# Fitting a minibinder to a strand edge of poly [ADP-ribose] polymerase

How do you hold on to the edge of a beta sheet? Its exposed backbone offers hydrogen bonds, but water offers them too, and the side chains around it are a mixture of oily and charged. That is our problem at this site on poly [ADP-ribose] polymerase. Every structure and binding effect I describe is computed, and none is measured.

Here is the target: MWNHIEKLSGIRATIERVQNPYLWQSYQVKKKEIDTQNGHKNNEKVLFHGTPRSTLVQIYQTGFNRSYAGKNAAAIGNGTYFAVKSNYSAQDTYSTPDQSGRKYMYVARVLTGDYCIGRSGQIIPPSKNKAGFDLYNSVTDNMNRPSMFVIFHDAQAYPEYLITFRR

And here is our starting minibinder, 74 residues long: MEKFEYITFFNGKEVKGIEVEPVKNDNGEESLIITIEFSEDLTEDELLDLIQYLAKRYSPYRRIELDISKEKKQ

The predicted pose of the binder on its target:
Amino acid sequence: MWNHIEKLSGIRATIERVQNPYLWQSYQVKKKEIDTQNGHKNNEKVLFHGTPRSTLVQIYQTGFNRSYAGKNAAAIGNGTYFAVKSNYSAQDTYSTPDQSGRKYMYVARVLTGDYCIGRSGQIIPPSKNKAGFDLYNSVTDNMNRPSMFVIFHDAQAYPEYLITFRR
Amino acid sequence: MEKFEYITFFNGKEVKGIEVEPVKNDNGEESLIITIEFSEDLTEDELLDLIQYLAKRYSPYRRIELDISKEKKQ
Repeated sequence: MWNHIEKLSGIRATIERVQNPYLWQSYQVKKKEIDTQNGHKNNEKVLFHGTPRSTLVQIYQTGFNRSYAGKNAAAIGNGTYFAVKSNYSAQDTYSTPDQSGRKYMYVARVLTGDYCIGRSGQIIPPSKNKAGFDLYNSVTDNMNRPSMFVIFHDAQAYPEYLITFRR
Repeated sequence: MEKFEYITFFNGKEVKGIEVEPVKNDNGEESLIITIEFSEDLTEDELLDLIQYLAKRYSPYRRIELDISKEKKQ
């Protein structure tokens, strides 16, 4: 009992709001496009993305762009993965501790839009209909109880907050 | 006009003390220092829930430094 509980005492965390006006503008333009495409405004979720320290500058400057996507897990598509619950993203696999034991997670606004079940190998979302030019905006692992979403466009997510924390 | 509200319980655990202090850097930008003393230690999940609550509650501030401790004299 002495070691684990005492290590959690005196916890320090940092919450930093990301301020990148050009990324924000691009995100808002994409949001308007998706709202128009779908005919409703229920297209945005607050989701979580754990990441190693080495990616923080890239994400701050250019967001979750295509060069960042698809480097690890790809079970439901080759895009950028966001978790519904923060504790999923807080796992060391995603929020990889640095040399001092600090872990990093983004709280992101994500334009999930209209979504469907994803599958391995997808680099764009499936079509909504046989015409083939009206695509879903994202994919998920489960339609009834989503645990994660995958997006395939740079402007579909904005890294609103960076959380730095420790185990 | 009261500028802050505070919690007395979080996830069933008592908040023994909370201090919210805006500070300015040399450029005049404001950060918040939030110091919270709980009656018990938080789990990692509870810490993450608290962080999300504070980020939303104090969203105008660019930076929040959060310091959490357990009350020793109780």

In the starting model, the binder's third strand and the loop before it pair with the target's backbone from G10 to R17. The binder's first helix lies against target I15, F48, Y161 and I163. We judge each trial against the current lead, meaning the best design up to that point.

## Trial 1: Q52M

We begin in the binder's helix, where Q52 rests against target F48. If I had to sum up the prediction for Q52M in a word, it'd be better. Methionine keeps F48 and also reaches target V107, while binder E44 and A55 pick up target F165 and I15, respectively. A flexible, nonpolar side chain plausibly suits these oily neighbors. We carry M52 forward.

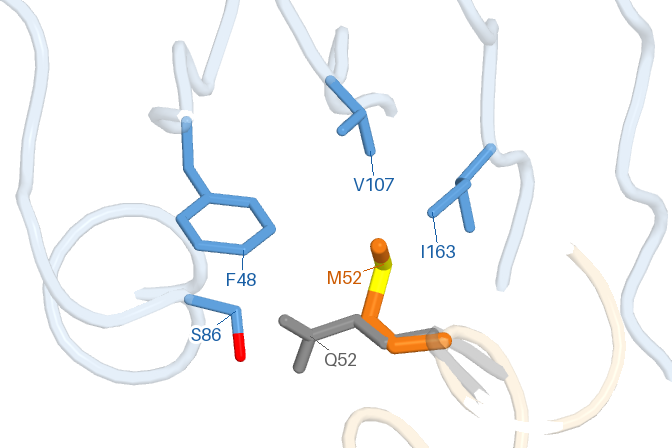
Q52M beside target F48, S86, V107 and I163, with the old side chain in gray, the new one in orange and target residues in blue. In every panel, a dashed line is a polar contact in that particular model; the discussion ignores those that don't recur across predictions.

## Trial 2: K72E

Near the end of the binder's third strand, K72 forms a salt bridge with target E6. We alter the binder by K72E, and its predicted grip stays about as it was. The glutamate finds no lasting partner, so I infer that the bridge is worth little, perhaps because water competes for it. The current lead keeps K72.

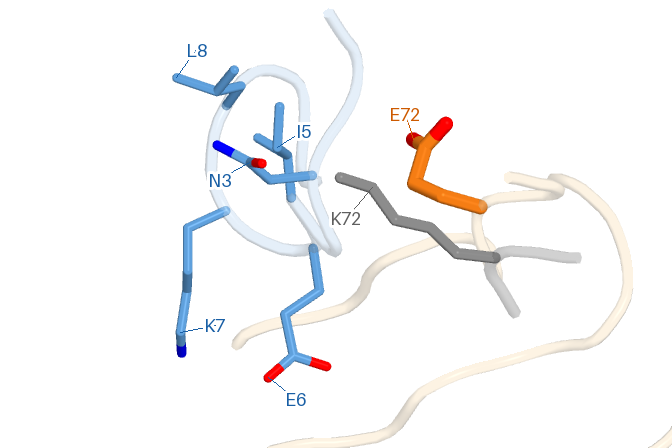
K72E near target I5, E6, K7 and L8.

## Trial 3: P60W

Binder P60 sits in a loop, its backbone hydrogen-bonded to target R17. Binding-wise, the P60W variant is predicted to be essentially unchanged. Tryptophan only grazes R17, and a large ring presumably earns little without a surface to lie against. We keep the proline.

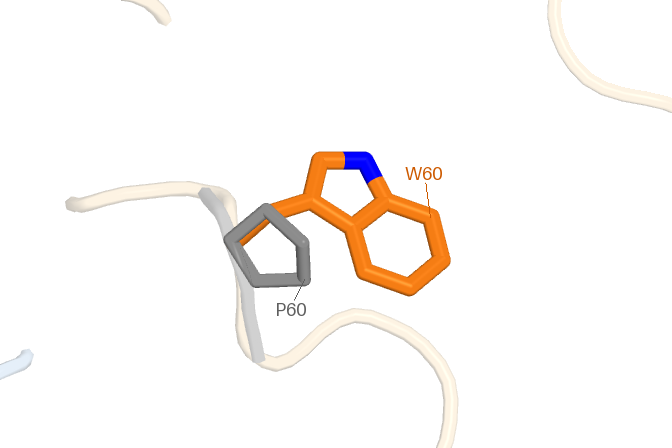
P60W, with no target residue close enough to be drawn.

## Trial 4: D45E and K72P

In the binder's helix, D45 touches and hydrogen-bonds to target N87, while binder K72 has its bridge to target E6. In a word, the computed effect of D45E with K72P is neutral. E45 still touches N87 without the hydrogen bond, P72 has no stable contact, and binder L48 gains target M105. Small losses and gains may cancel. Neither change stays.

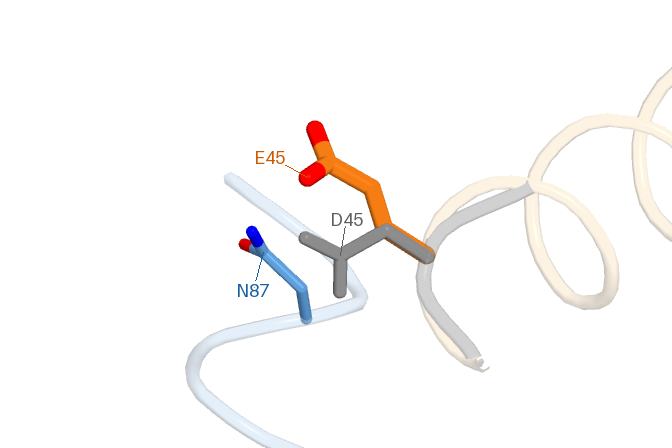
D45E beside target N87.

## Trial 5: L54V

L54, in the binder's helix, only brushes target I15. We make the change L54V, and the modelled grip tightens. Notice that the smaller residue makes the fuller contact with I15. Binder L42 and L47 also engage target R12, and binder L48 reaches target A90, although contacts from binder D45 to target N87 and binder L47 to target I11 disappear. Perhaps a shorter side chain lets the helix settle differently. V54 joins the current lead.

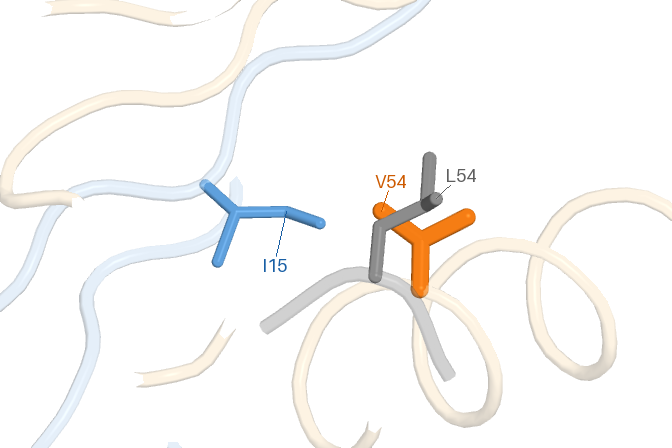
L54V beside target I15.

## Trial 6: M52Q

Binder M52 now touches target F48, V107 and I163, and this trial restores the original glutamine. For binding, the M52Q variant is predicted to be about the same. Q52 retains only F48 of those partners but adds a hydrogen bond to target S86, while binder L48 loses target A90. That bond may offset the lost packing, so methionine's earlier advantage seems to depend on its surroundings. M52 stays.

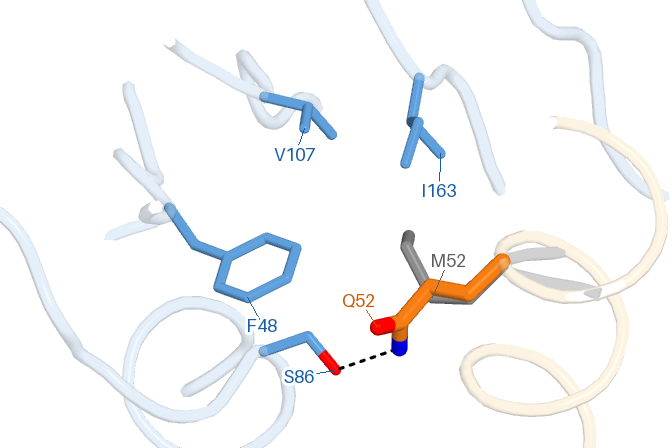
M52Q among target F48, S86, V107 and I163.

## Trial 7: L66D

In the binder's third strand, L66 makes backbone hydrogen bonds with target R12 and A13, and its side chain lies on A13. My summary of the prediction for L66D takes two words: far worse. The variant cannot be placed on the target with confidence, so I have no new contacts to describe. The likely trouble is the cost of stripping water from a charge, and aspartate is also a poor strand former. We keep leucine.

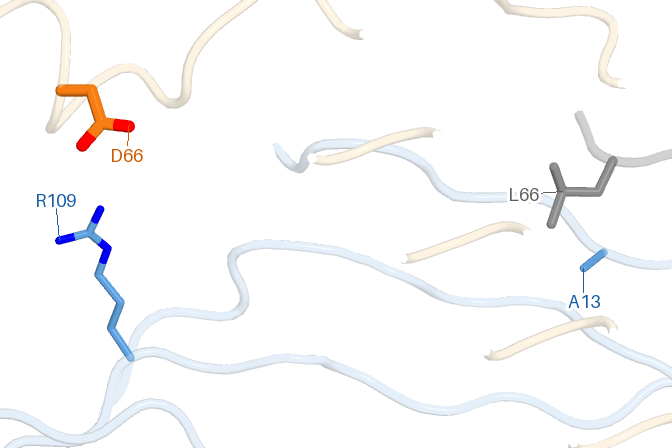
L66D laid onto the earlier design's pose, near target A13 and R109.

## Trial 8: L47Y

From the binder's helix, L47 leans on target R12 and F165. The binder is altered by L47Y, and its predicted hold loosens greatly. Tyrosine touches target I11 and F165 and hydrogen-bonds to the R12 backbone. Other contacts appear too, but binder L42 loses its bond to R12, and binder E44 loses target K103 and F165. I suspect the larger ring displaces its neighbors. L47 remains.

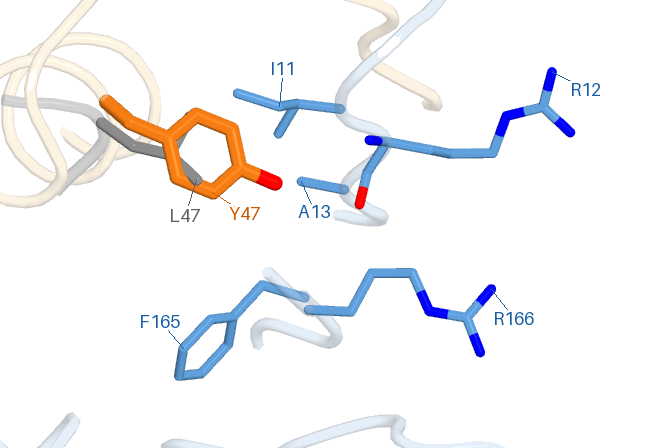
L47Y among target I11, R12, A13 and F165.

## Trial 9: I64F and L66F

Binder I64 and L66 both pair with the target strand, their side chains resting on target I15 and A13, respectively. With phenylalanine at both positions, predicted binding is severely impaired. The binder shifts, both rings lie on I15, and F66 loses the backbone bond to target R12. Binder E44 also parts from target F165 and R167. Crowding is a reasonable explanation, though we cannot divide the blame. Both changes are dropped.

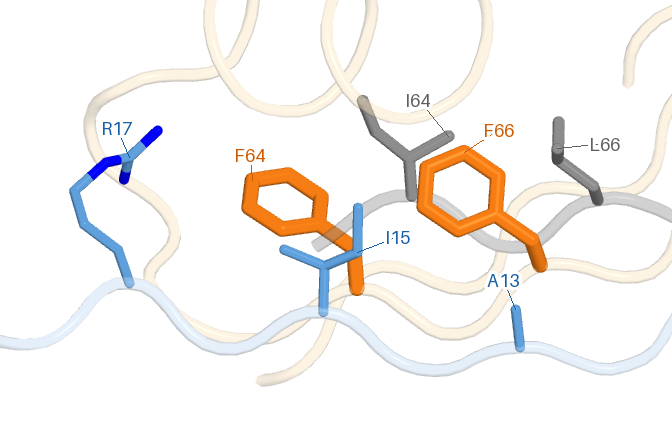
I64F and L66F near target A13, I15 and R17.

## Trial 10: L42V and K70H

The binder's loop residue L42 hydrogen-bonds through its backbone to target R12, while K70, in its third strand, has no regular partner. If I had to give L42V with K70H one word, the prediction would be better. H70 lies against target L8 and pairs with its backbone. V42 only skims R12, but binder D41 now forms a salt bridge with that arginine. A few contacts go, including binder M52 with target I163. The added strand pairing or the new bridge could explain the gain, and neither change is tested alone. We carry both forward.

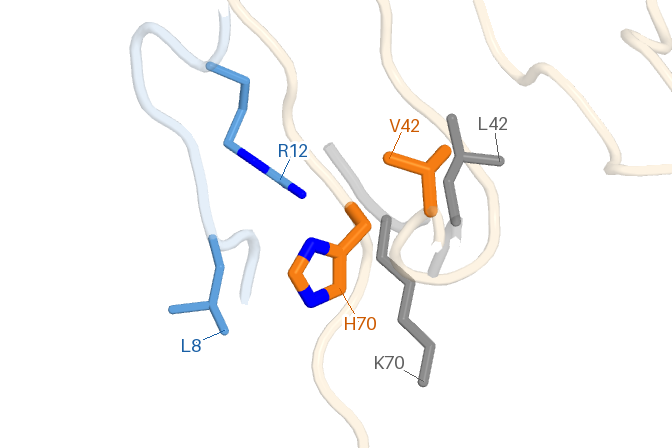
L42V and K70H with target R12 and L8.

## Trial 11: D45E and S59P

Binder D45 now scarcely reaches target N87, and the backbone of binder loop residue S59 hydrogen-bonds to target R17. We introduce D45E and S59P, and the computed grip holds roughly steady. E45 touches and hydrogen-bonds to N87. P59 merely brushes target R17 and Y161, while binder R62 gains a bond to the R17 backbone. This looks like an even trade, and the current lead stands.

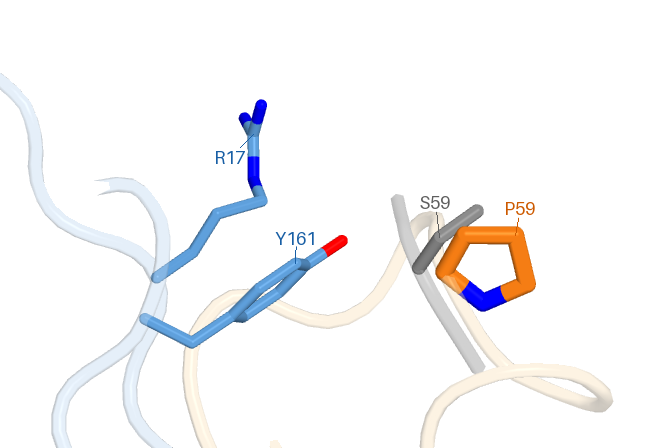
S59P near target R17 and Y161.

## Trial 12: D45E and R63H

Again we change binder D45, at the fringe of target N87, this time along with binder strand residue R63, which touches target T14 and forms a salt bridge with target E16. Binding-wise, the variant with D45E and R63H is modelled as much the same. E45 hardly meets N87, and H63 keeps T14 but loses the bridge. That charge pair therefore seems dispensable. Neither change is adopted.

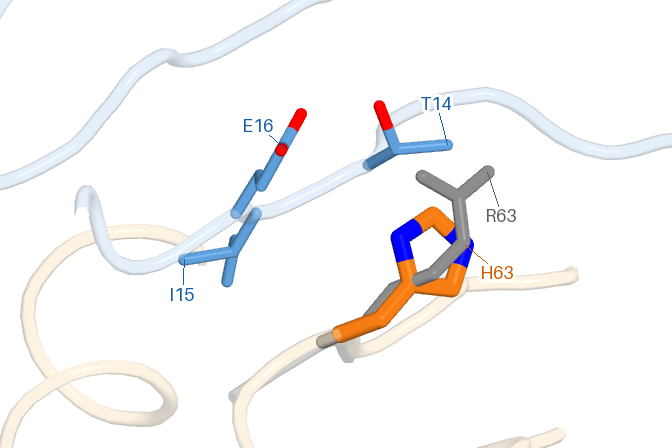
R63H beside target T14, I15 and E16.

## Trial 13: I51D

I51 points from the binder's helix into target A13, I15, I163 and F165. Put briefly, the prediction for I51D is much worse. No reliable bound arrangement emerges. All those neighbors are nonpolar, so a carboxylate would probably give up its water and find nothing to replace it. We keep isoleucine.

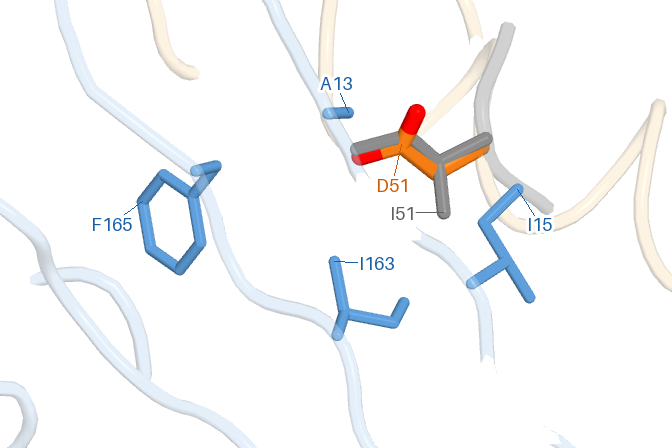
I51D with target A13, I15, I163 and F165.

## Trial 14: E44K and L66F

In the binder's helix, E44 forms salt bridges with target K103 and R167 and touches target F165. Binder L66 still lies on target A13. We alter the binder by E44K and L66F, and its expected grip weakens sharply. K44 keeps F165 but loses the bridges. F66 keeps A13 but loses its backbone bond to target R12, and binder D41 and L47 let go of R12 too. Charge repulsion and crowding could both contribute. Neither change survives.

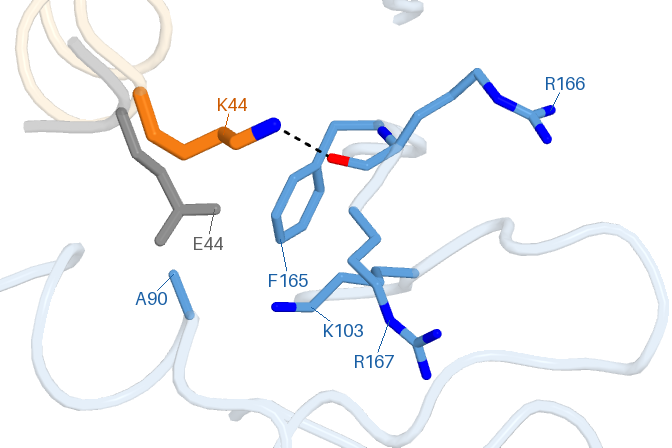
E44K near target K103, F165 and R167.

## Trial 15: K72E

In the current lead, binder K72 pairs with the backbone of target E6 and rests against target E6 and L8. In this setting, predicted binding for the K72E variant is about unchanged. E72 keeps only L8, and binder E65 gains target I11. As before, this end of the strand appears tolerant. We stay with lysine.

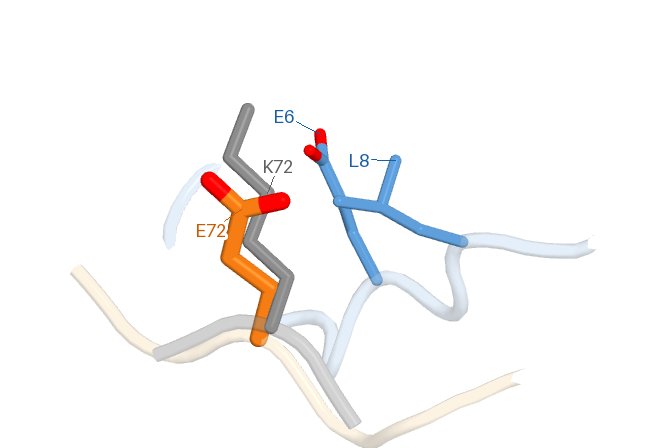
K72E beside target E6 and L8.

## Trial 16: E37I and D67K

E37, in the binder's second strand, forms a salt bridge with target K7. D67, in its third, hydrogen-bonds to the backbone of target G10. My word for the predicted effect of E37I with D67K is neutral. I37 makes no persistent contact, while binder K67 and E65 settle against target I11. The lost polar contacts may be minor, or the new packing may compensate. The current lead is retained.

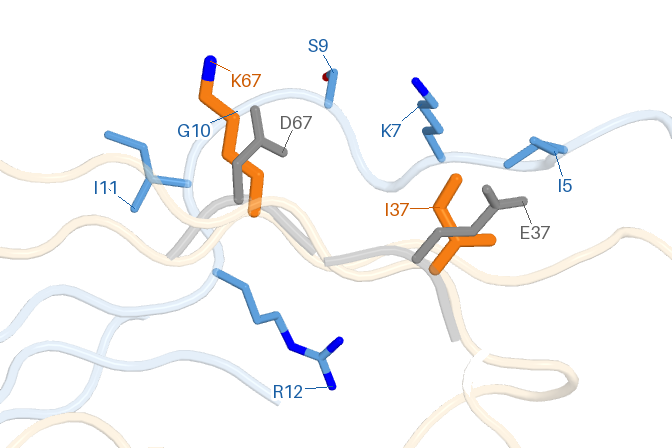
E37I and D67K near target K7, G10, I11 and R12.

## Trial 17: D67I

Now binder D67, with its bond to target G10, changes alone. The binder is altered by D67I, and its modelled grip loosens. Isoleucine lies against target R12, and binder L47 and I68 gain contacts with target I11. However, binder D41 loses its bridge to R12, and binder E44 loses target F165 and R167. Since lysine is tolerated here, at least alongside E37I, losing the acid seems an incomplete explanation. A branched, oily side chain may disturb the arrangement around R12. We keep D67.

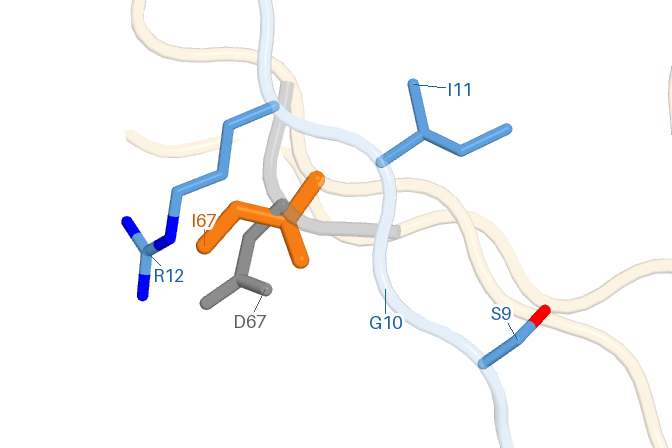
D67I beside target S9, G10, I11 and R12.

## The design with L42V, Q52M, L54V and K70H

The best design overall comes from trial 10 and carries these four changes. It is predicted to bind far better than the starting design, and its interface is modelled with confidence.

Here is its sequence: MEKFEYITFFNGKEVKGIEVEPVKNDNGEESLIITIEFSEDVTEDELLDLIMYVAKRYSPYRRIELDISHEKKQ

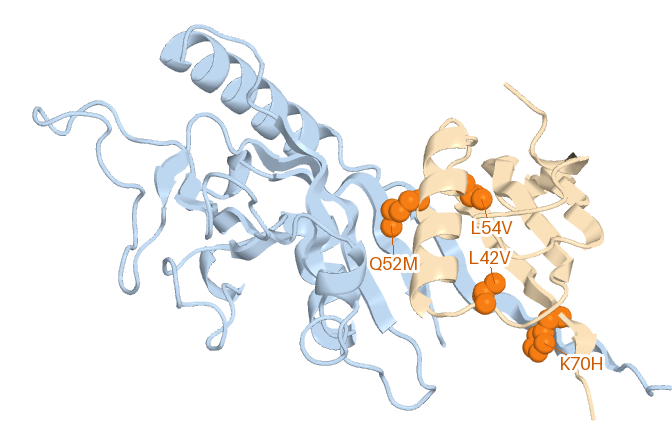
The whole final complex, with the target in pale blue, the binder in pale orange and side chains that differ from the start as orange spheres.

So what does this target want? The predictions favor a binder that follows its exposed strand, with binder R62, I64, L66, I68, H70 and K72 making backbone bonds from target R17 down to E6. They favor moderately sized aliphatic side chains at binder positions 64 and 66. Histidine at 70 is favored together with valine at 42, a combination that brings binder D41 to target R12.

On the binder's helix, the predictions favor a compact oily face: leucine at 47, isoleucine at 51 and valine at 54, covering the patch around target I15, I163 and F165. Methionine suits position 52, though glutamine does about as well once V54 is present. An acid at binder position 44 appears to complement target K103 and R167. Binder positions 45, 60, 63 and 72 look more forgiving.

The predictions argue against aspartate at binder positions 51 and 66, tyrosine at 47 and isoleucine at 67. They also disfavor phenylalanine at 66 combined with either phenylalanine at 64 or lysine at 44. In these models, the nonpolar center does best with side chains that fit without crowding, and charges do best at the rim, beside opposite charges.